A nanobody against EthD from Sordariales

The surface covered by this nanobody lies where helical and strand segments of the target come together, with leucine, isoleucine and valine side chains bordered by a few charged residues. The target is the ethyl tert-butyl ether degradation protein EthD from Sordariales. All structures and binding effects described here are inferred by computation, not observed in experiments.

Target sequence: MASDTLTFLYPNDSQAGYDMDYLIDKHMPMIQSRWNRSGLTSWAVTNFTPDPEGMPPVYAFAANLIWDKKESLSEALGGGDLDSIVNDMTDFNKKKPIILVGDTVGKTL

Starting nanobody sequence: QVQLVESGGGSVQAGGSLRLSCAASGNISSIYSVGWFRQAPGKEREGVAALITFLGSTYYADSVKGRFTVSLDNAKNTVYLQMNSLKPEDTALYYCAAANAIAFDLESLERMATYWGQGTQVTVSA

Modelled complex:
């Protein structure tokens, strides 16, 4: 089965934070420009919150990316941009994301 | 379902070499990360080496860098671990593990891996 979504899960790094302004204003637009040719249609970023006792979440945020069709994701992954995309958000003190590959099985409209 | 079968373990003198194989079968099209883990008696399981299937990117534990090489043969659906300059501390049960997620380090792969082989024993004598 071909897949049409990626979900990036970024660990909550207690030693260094992520630059969320850079993420929204620079990083996600860069991803869009690189993968728009391969059919990326939308992205969304979810910032995870501490529990009521203030315990930080295991992951700091997620970025969800959706392609127009399943073959398009395969083209994007094969294009060689993934390493540079991941490295743009990480440095010496930050952990790399885990990336989940998925199928859309339900949506509105 | 994915099945992983390890082979190639055995006994060898220190300084020697072995090549482990991990043959994958079943619905393997969704496997994006594959790697090798090991466990010596009385010790915690630790990551050894892994790769991302569609990128060919590889990563290693510090203790094996320069001595071990992980590789993938797509035609045979088999992941290899070439182990050179073996030391007695490399003695362990070696496991193959696979995930339907893309992981960039051994800790993340261990957390995400859903398929594990039964293991193959490697014994390195002084």
């Amino acid at each position: 089965m071909a897949s049409d979504t990626l979900t990036f899960l970024y660990p909550n790094d207690s030693q260094a934070g992520y630059d969320m302004d850079y993420l929204i204003d620079k990083h996600m637009p860069m991803i869009q420009s690189r993968w728009n040719r391969s059919g990326l249609t939308s992205w969304a970023v979810t910032n995870f919150t501490p529990d009521p006792e203030g315990m930080p979440p295991v992951y700091a945020f997620a970025a969800n990316l959706i392609w127009d069709k399943k073959e398009s994701l395969s083209e994007a992954l094969g294009g060689g941009d993934l390493d540079s995309i991941v490295n743009d958000m990480t440095d010496f003190n930050k952990k790399k994301p885990i990336i989940l590959v998925g199928d859309t099985v339900g949506k509105t409209l | 379902q994915v099945q992983l079968v390890e082979s190639g373990g055995g006994s060898v003198q220190a300084g020697g070499s072995l090549r482990l194989s991990c043959a994958a079968s079943g619905n393997i099209s969704s496997i994006y990360s594959v790697g090798w883990f090991r466990q010596a008696p009385g010790k915690e399981r630790e990551g050894v080496a892994a790769l991302i299937t569609f990128l060919g990117s590889t990563y290693y534990a510090d203790s094996v860098k320069g001595r071990f090489t992980v590789s993938l043969d797509n035609a045979k659906n088999t992941v290899y671990l070439q182990m050179n300059s073996l030391k007695p501390e490399d003695t362990a049960l070696y496991y193959c593990a696979a995930a339907n997620a893309i992981a960039f380090d051994l800790e993340s792969l261990e957390r995400m891996a859903t398929y594990w082989g039964q293991g193959t024993q490697v014994t390195v004598s002084a």

Numbering runs sequentially along each chain, without an antibody scheme. At the start, binder Y32 in CDR1 rests on target V101, while F54 and L55 in CDR2 cover the target's helical L82, with F54 also reaching L77. In CDR3, I102 makes a backbone hydrogen bond with the target strand at I99, F104 lies beside it, and S108 and M112 meet target I98. Each variant is built on and compared with the baseline, the best design so far. Substitutions are always in the binder.

F104→L/R111→Y, both in CDR3, is predicted to be damaging. F104 touches target L82, V86, K96 and I99, and the smaller leucine keeps all but L82. Y111 hydrogen-bonds to target K95, whereas arginine only grazed target Y59. Other contacts shift too, with binder F54 leaving L82 and S108 leaving I98. Poorer coverage of L82 may be the cost, though the two substitutions cannot be separated.

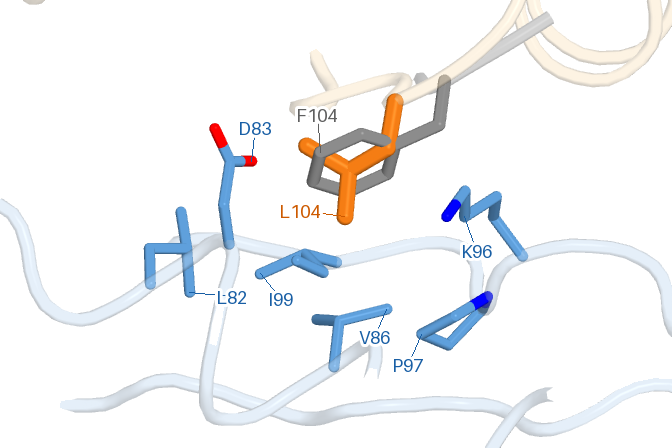
F104→L near target L82, V86, K96 and I99, with the old side chain in gray, the new one in orange and target residues in blue. Throughout, dashed lines are the polar contacts of just the one model drawn; a bond that most other predictions lack is treated as absent in the text.

With A101→S/F104→Y in CDR3, predicted binding is essentially unchanged. Serine settles against target L100, which alanine only brushed. Tyrosine keeps an aromatic ring against target V86, K96 and I99 and adds a hydrogen bond to D83, but loses L82. Gains and losses may cancel, and the starting design remains the baseline.

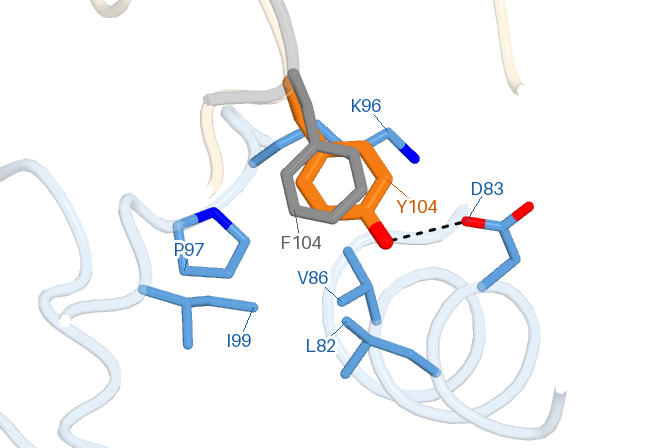
F104→Y beside target L82, D83, V86, K96 and I99.

For F54→D/F104→W, spanning CDR2 and CDR3, the predicted effect is negative. Tryptophan retains the contacts of F104 and adds a hydrogen bond to the backbone of target P97. Aspartate, however, gives up F54's hold on target L77 and L82, leaving only a faint touch on L77. Putting a charge beside these leucines is the likelier problem, although neither change is tested alone.

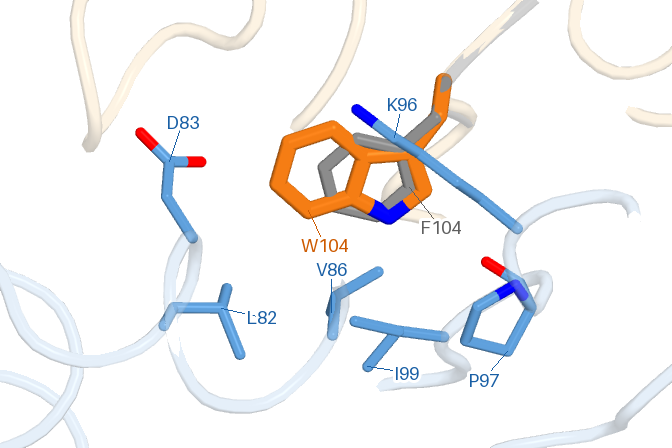
F104→W among target L82, V86, K96, P97 and I99.

S57→H/F104→Y is predicted to be advantageous. In CDR2, S57 hardly reaches target D83, whereas histidine lies against it and forms a hydrogen bond. Y104 also bonds to D83 and keeps V86 and K96, while letting go of L82 and I99. A carboxylate can accept hydrogen bonds from both side chains. Tyrosine brought no net gain alongside A101→S, which suggests that histidine or the pairing matters. This variant becomes the baseline.

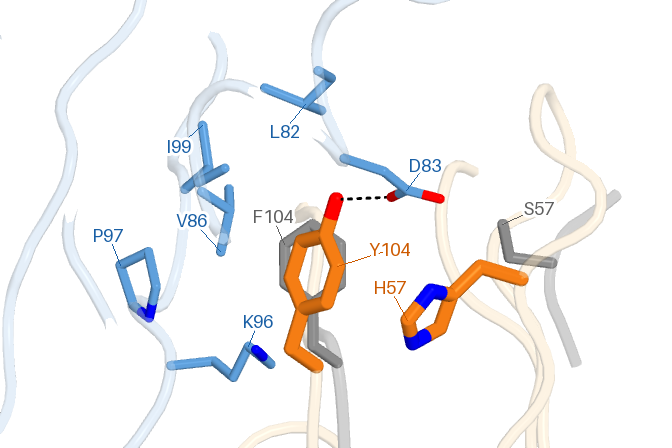
S57→H and F104→Y around target D83, V86 and K96.

A101→V in CDR3 is computed to be favorable. The binder's alanine only skims target I99 and L100, while valine rests against I98 and L100. Its branched, nonpolar side chain probably fills space along the hydrophobic strand that a methyl group leaves open. The substitution is carried forward.

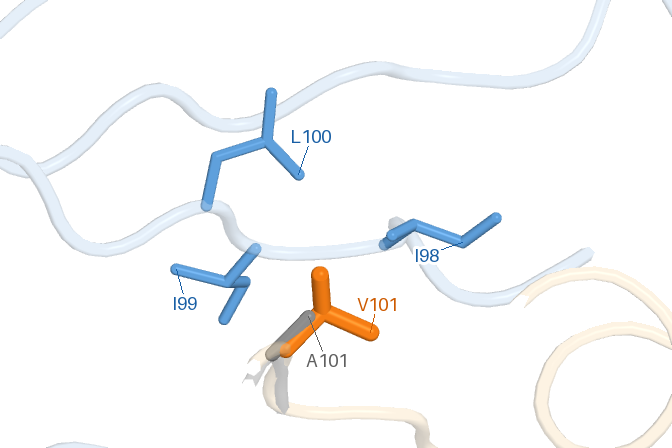
A101→V next to target I98, I99 and L100.

Predicted binding is reduced by I52→V in CDR2. Neither residue makes steady contact with the target, so the contacts do not explain the result. The missing methyl group might help support the loop from within the nanobody.

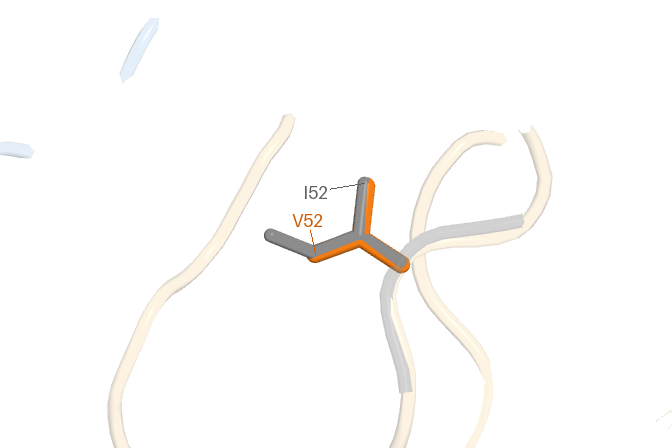
I52→V, with no target residue close enough to be drawn.

With H57→Q/R111→L, the modelled interface deteriorates. Glutamine loses histidine's hydrogen bond and close fit with target D83. Leucine, like the arginine before it, stays at the fringe near target Y59. Binder E107 gains a salt bridge to target K95, and L55 loses L82. The weaker engagement of D83 is a plausible cause, though not an isolated one.

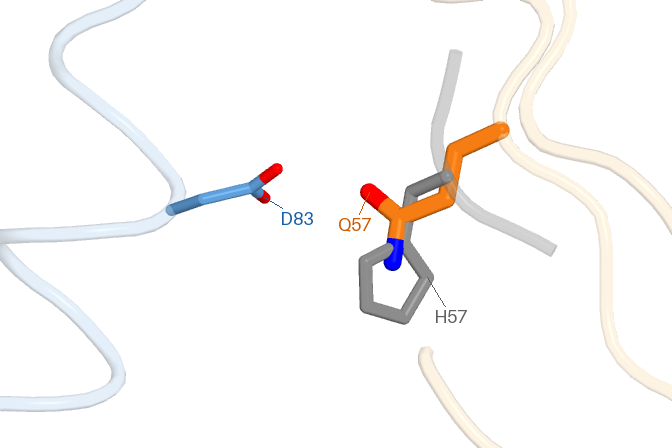
H57→Q beside target D83.

M112→I in CDR3 is predicted to be tolerated, with little change either way. In the baseline, methionine only brushes target I98 and L100, and isoleucine sits more firmly against I98. This exchange of nonpolar side chains apparently adds little, and M112 stays.

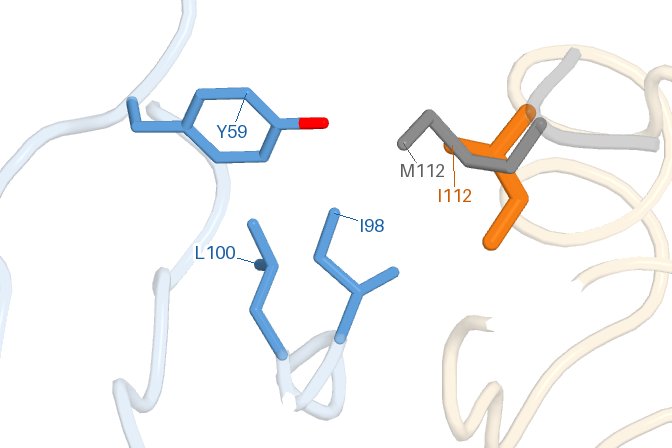
M112→I near target Y59, I98 and L100.

R111→F leaves predicted binding about the same. Arginine's glancing contacts with target Y59 and I98 disappear, and phenylalanine finds no steady partner. The position seems peripheral, which hints that the earlier losses involving it came from the accompanying substitutions. R111 is retained.

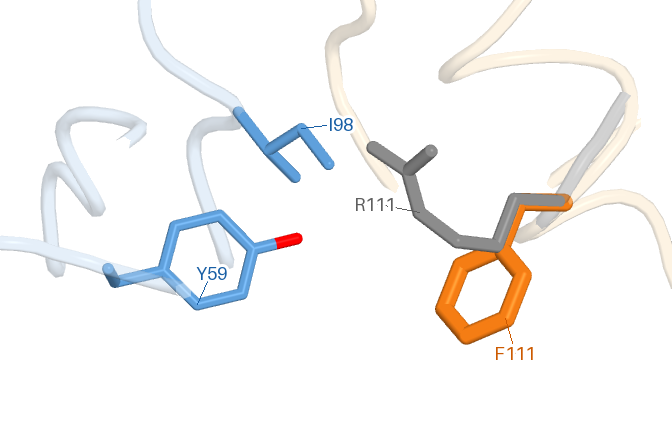
R111→F with target Y59 and I98.

Predicted binding is improved by G56→N/A103→L. Position 56 in CDR2 has no steady target contact before or after. In CDR3, leucine reaches target I98, which A103 did not, while binder V101 gives up its own contact there. The longer nonpolar side chain may cover I98 better, but an effect of asparagine on loop shape cannot be excluded. Both substitutions enter the baseline.

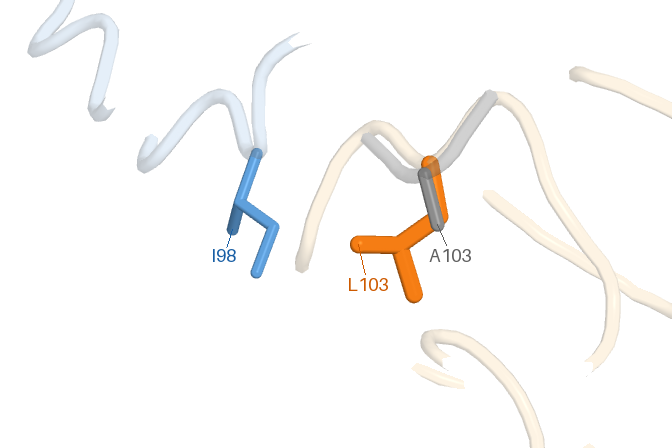
A103→L beside target I98.

L55→R in CDR2 is computed to be unfavorable. Arginine leaves target L82 to lie against G80 and form a salt bridge with D83. Binder Y104 also gains target I99, and E107 pairs with K95. Salt bridges near solvent often yield little because the charges must shed water, and these evidently do not make up for losing leucine's fit against L82.

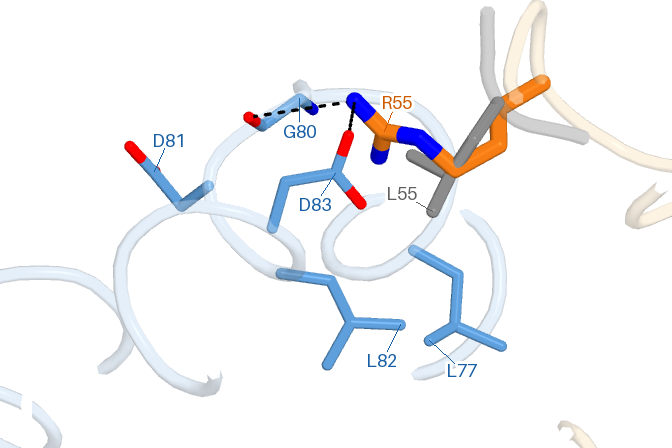
L55→R among target L77, G80, L82 and D83.

For H57→K/Y104→V, the predicted effect is strongly negative. Lysine stays against target D83 and forms a salt bridge. Valine still touches V86 and K96 but cannot hydrogen-bond to D83. Binder F54, L55 and I102 all lose target L82, despite new contacts elsewhere with L77, I98 and K96. The pair seems to disturb how the loops sit over the helix.

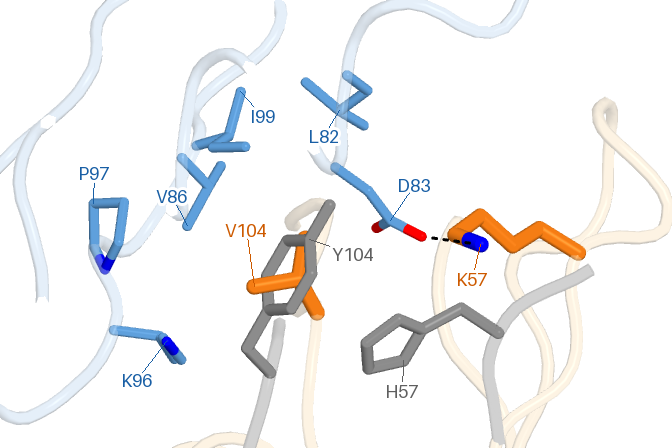
H57→K and Y104→V around target L82, D83, V86 and K96.

The modelled interface deteriorates sharply with S30→Y/Y104→M. In CDR1, tyrosine loses serine's slight touch on target M1 and finds no replacement. Methionine lies against target L82, D83 and V86, but lacks Y104's hydrogen bond and its contact with K96. Binder F54 and L55 slip off L82, and H57 fits less closely against D83. This again points toward a role for Y104, though Y30 may contribute.

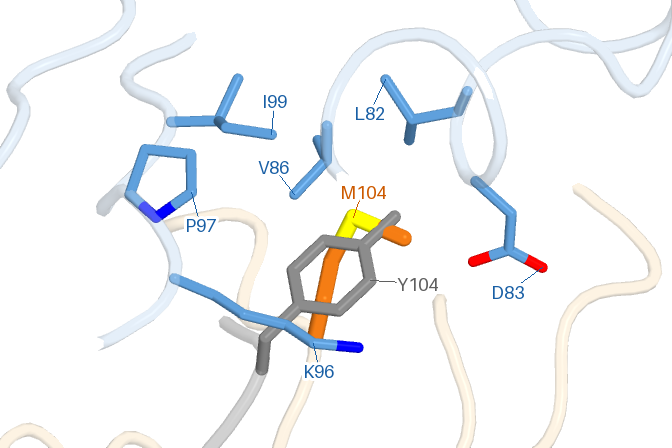
Y104→M near target L82, D83, V86 and K96.

Y32→L in CDR1 is predicted to be damaging. Both side chains rest on target V101, so the contacts give no clear reason. The broader aromatic ring may cover the valine better or help brace the neighboring loops.

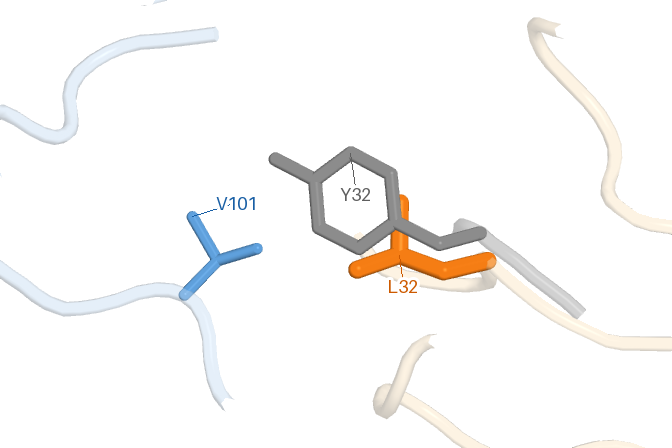
Y32→L beside target V101.

Predicted binding is reduced with H57→R/M112→Y. Arginine lies against target D83 and replaces histidine's hydrogen bond with a salt bridge. Y112 sits more closely on target I98 than methionine did and bonds to target Y59, while binder E107 pairs with K95. These added contacts do not account for the loss. Possible costs include the flexibility of arginine and the bulk of tyrosine.

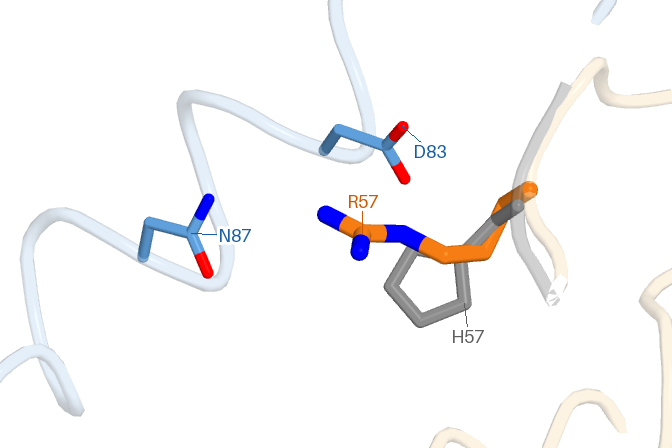
H57→R near target D83 and N87.

I102→K/Y104→Q in CDR3 is computed to be highly unfavorable. The variant has no reliably modelled binding position, so its contacts cannot be read. In the baseline, I102 nestles among target L82, I99 and V101 while bonding to the I99 backbone, and Y104 links D83, V86 and K96. The pair puts a charge at a nonpolar site and removes an aromatic ring, and either could be disruptive.

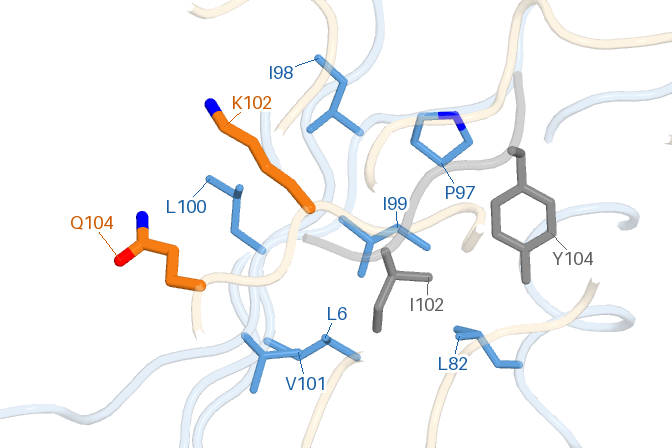
I102→K and Y104→Q with target L6, L82, I98, I99 and V101.

I102→R alone has a strongly negative predicted effect. Again the nanobody cannot be placed with confidence, so changing this position is enough to unsettle the model. Arginine could in principle keep the backbone hydrogen bond, but its long, charged side chain probably cannot occupy isoleucine's place among target L82, I99 and V101.

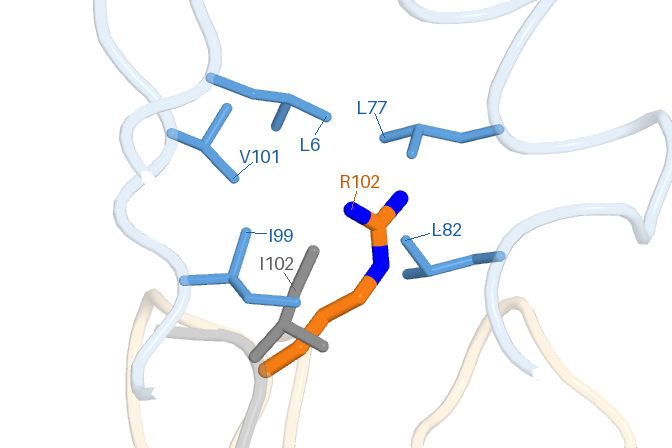
I102→R, laid onto the earlier design's pose, near target L6, L77, L82, I99 and V101.

L103→E is predicted to be severely damaging. Leucine's contact with target I98 gives way to an uncertain binding arrangement. Since the small alanine was compatible with binding in earlier models, the likely trouble is a carboxylate beside a hydrophobic strand, beyond the mere loss of a contact.

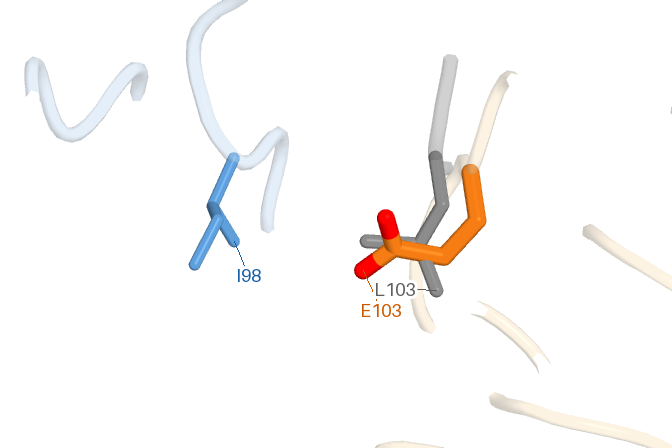
L103→E beside target I98.

With L55→W, predicted binding is reduced. Tryptophan keeps leucine's contact with target L82, adds L77 and G80, and hydrogen-bonds to D83. Binder Y104 also lies closer to target L82, D83 and I99. The contacts leave the loss unexplained, but both tryptophan and arginine are large and reach D83, so they may crowd a site that H57 and Y104 already serve.

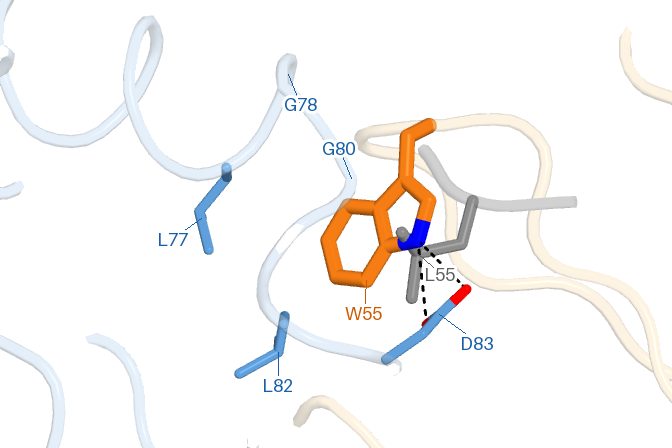
L55→W among target L77, G80, L82 and D83.

The best design overall carries G56→N/S57→H/A101→V/A103→L/F104→Y. Its interface is modelled with confidence, and its predicted binding is greatly improved over the start.

Final nanobody sequence: QVQLVESGGGSVQAGGSLRLSCAASGNISSIYSVGWFRQAPGKEREGVAALITFLNHTYYADSVKGRFTVSLDNAKNTVYLQMNSLKPEDTALYYCAAANVILYDLESLERMATYWGQGTQVTVSA

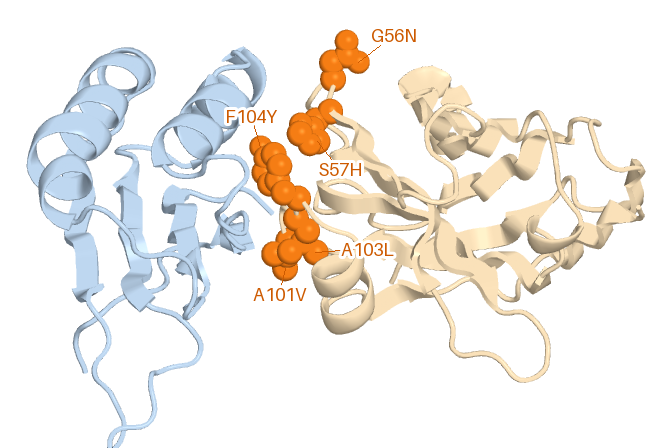
The final complex, with the target in pale blue, the binder in pale orange and side chains that differ from the start as orange spheres.

For this target, the predictions favor nonpolar coverage of the strand and neighboring helix. Binder I102 is central, fitting among target L82, I99 and V101 and pairing with the strand's backbone. On either side, binder V101 and L103 supply branched hydrophobic side chains for target L100 and I98. Binder F54 and L55 cover the L77 and L82 patch, and Y32 suits target V101 better than leucine does.

At the polar edge, the predictions favor histidine at binder position 57 and tyrosine at 104, both hydrogen-bonding to target D83, with the tyrosine also lying against V86 and K96. That preference rests on paired substitutions, as does the retention of N56. Binder I52 is worth keeping despite its lack of direct contact, while positions 111 and 112 allow some variation without evident gain.

The predictions argue most strongly against charges at binder positions 102 and 103. They also disfavor arginine or tryptophan at 55 and, less certainly, aspartate at 54 and non-aromatic residues at 104. No variant with a salt bridge to target D83 improves predicted binding, so extra polar contacts appear to be a poor trade for a close hydrophobic fit.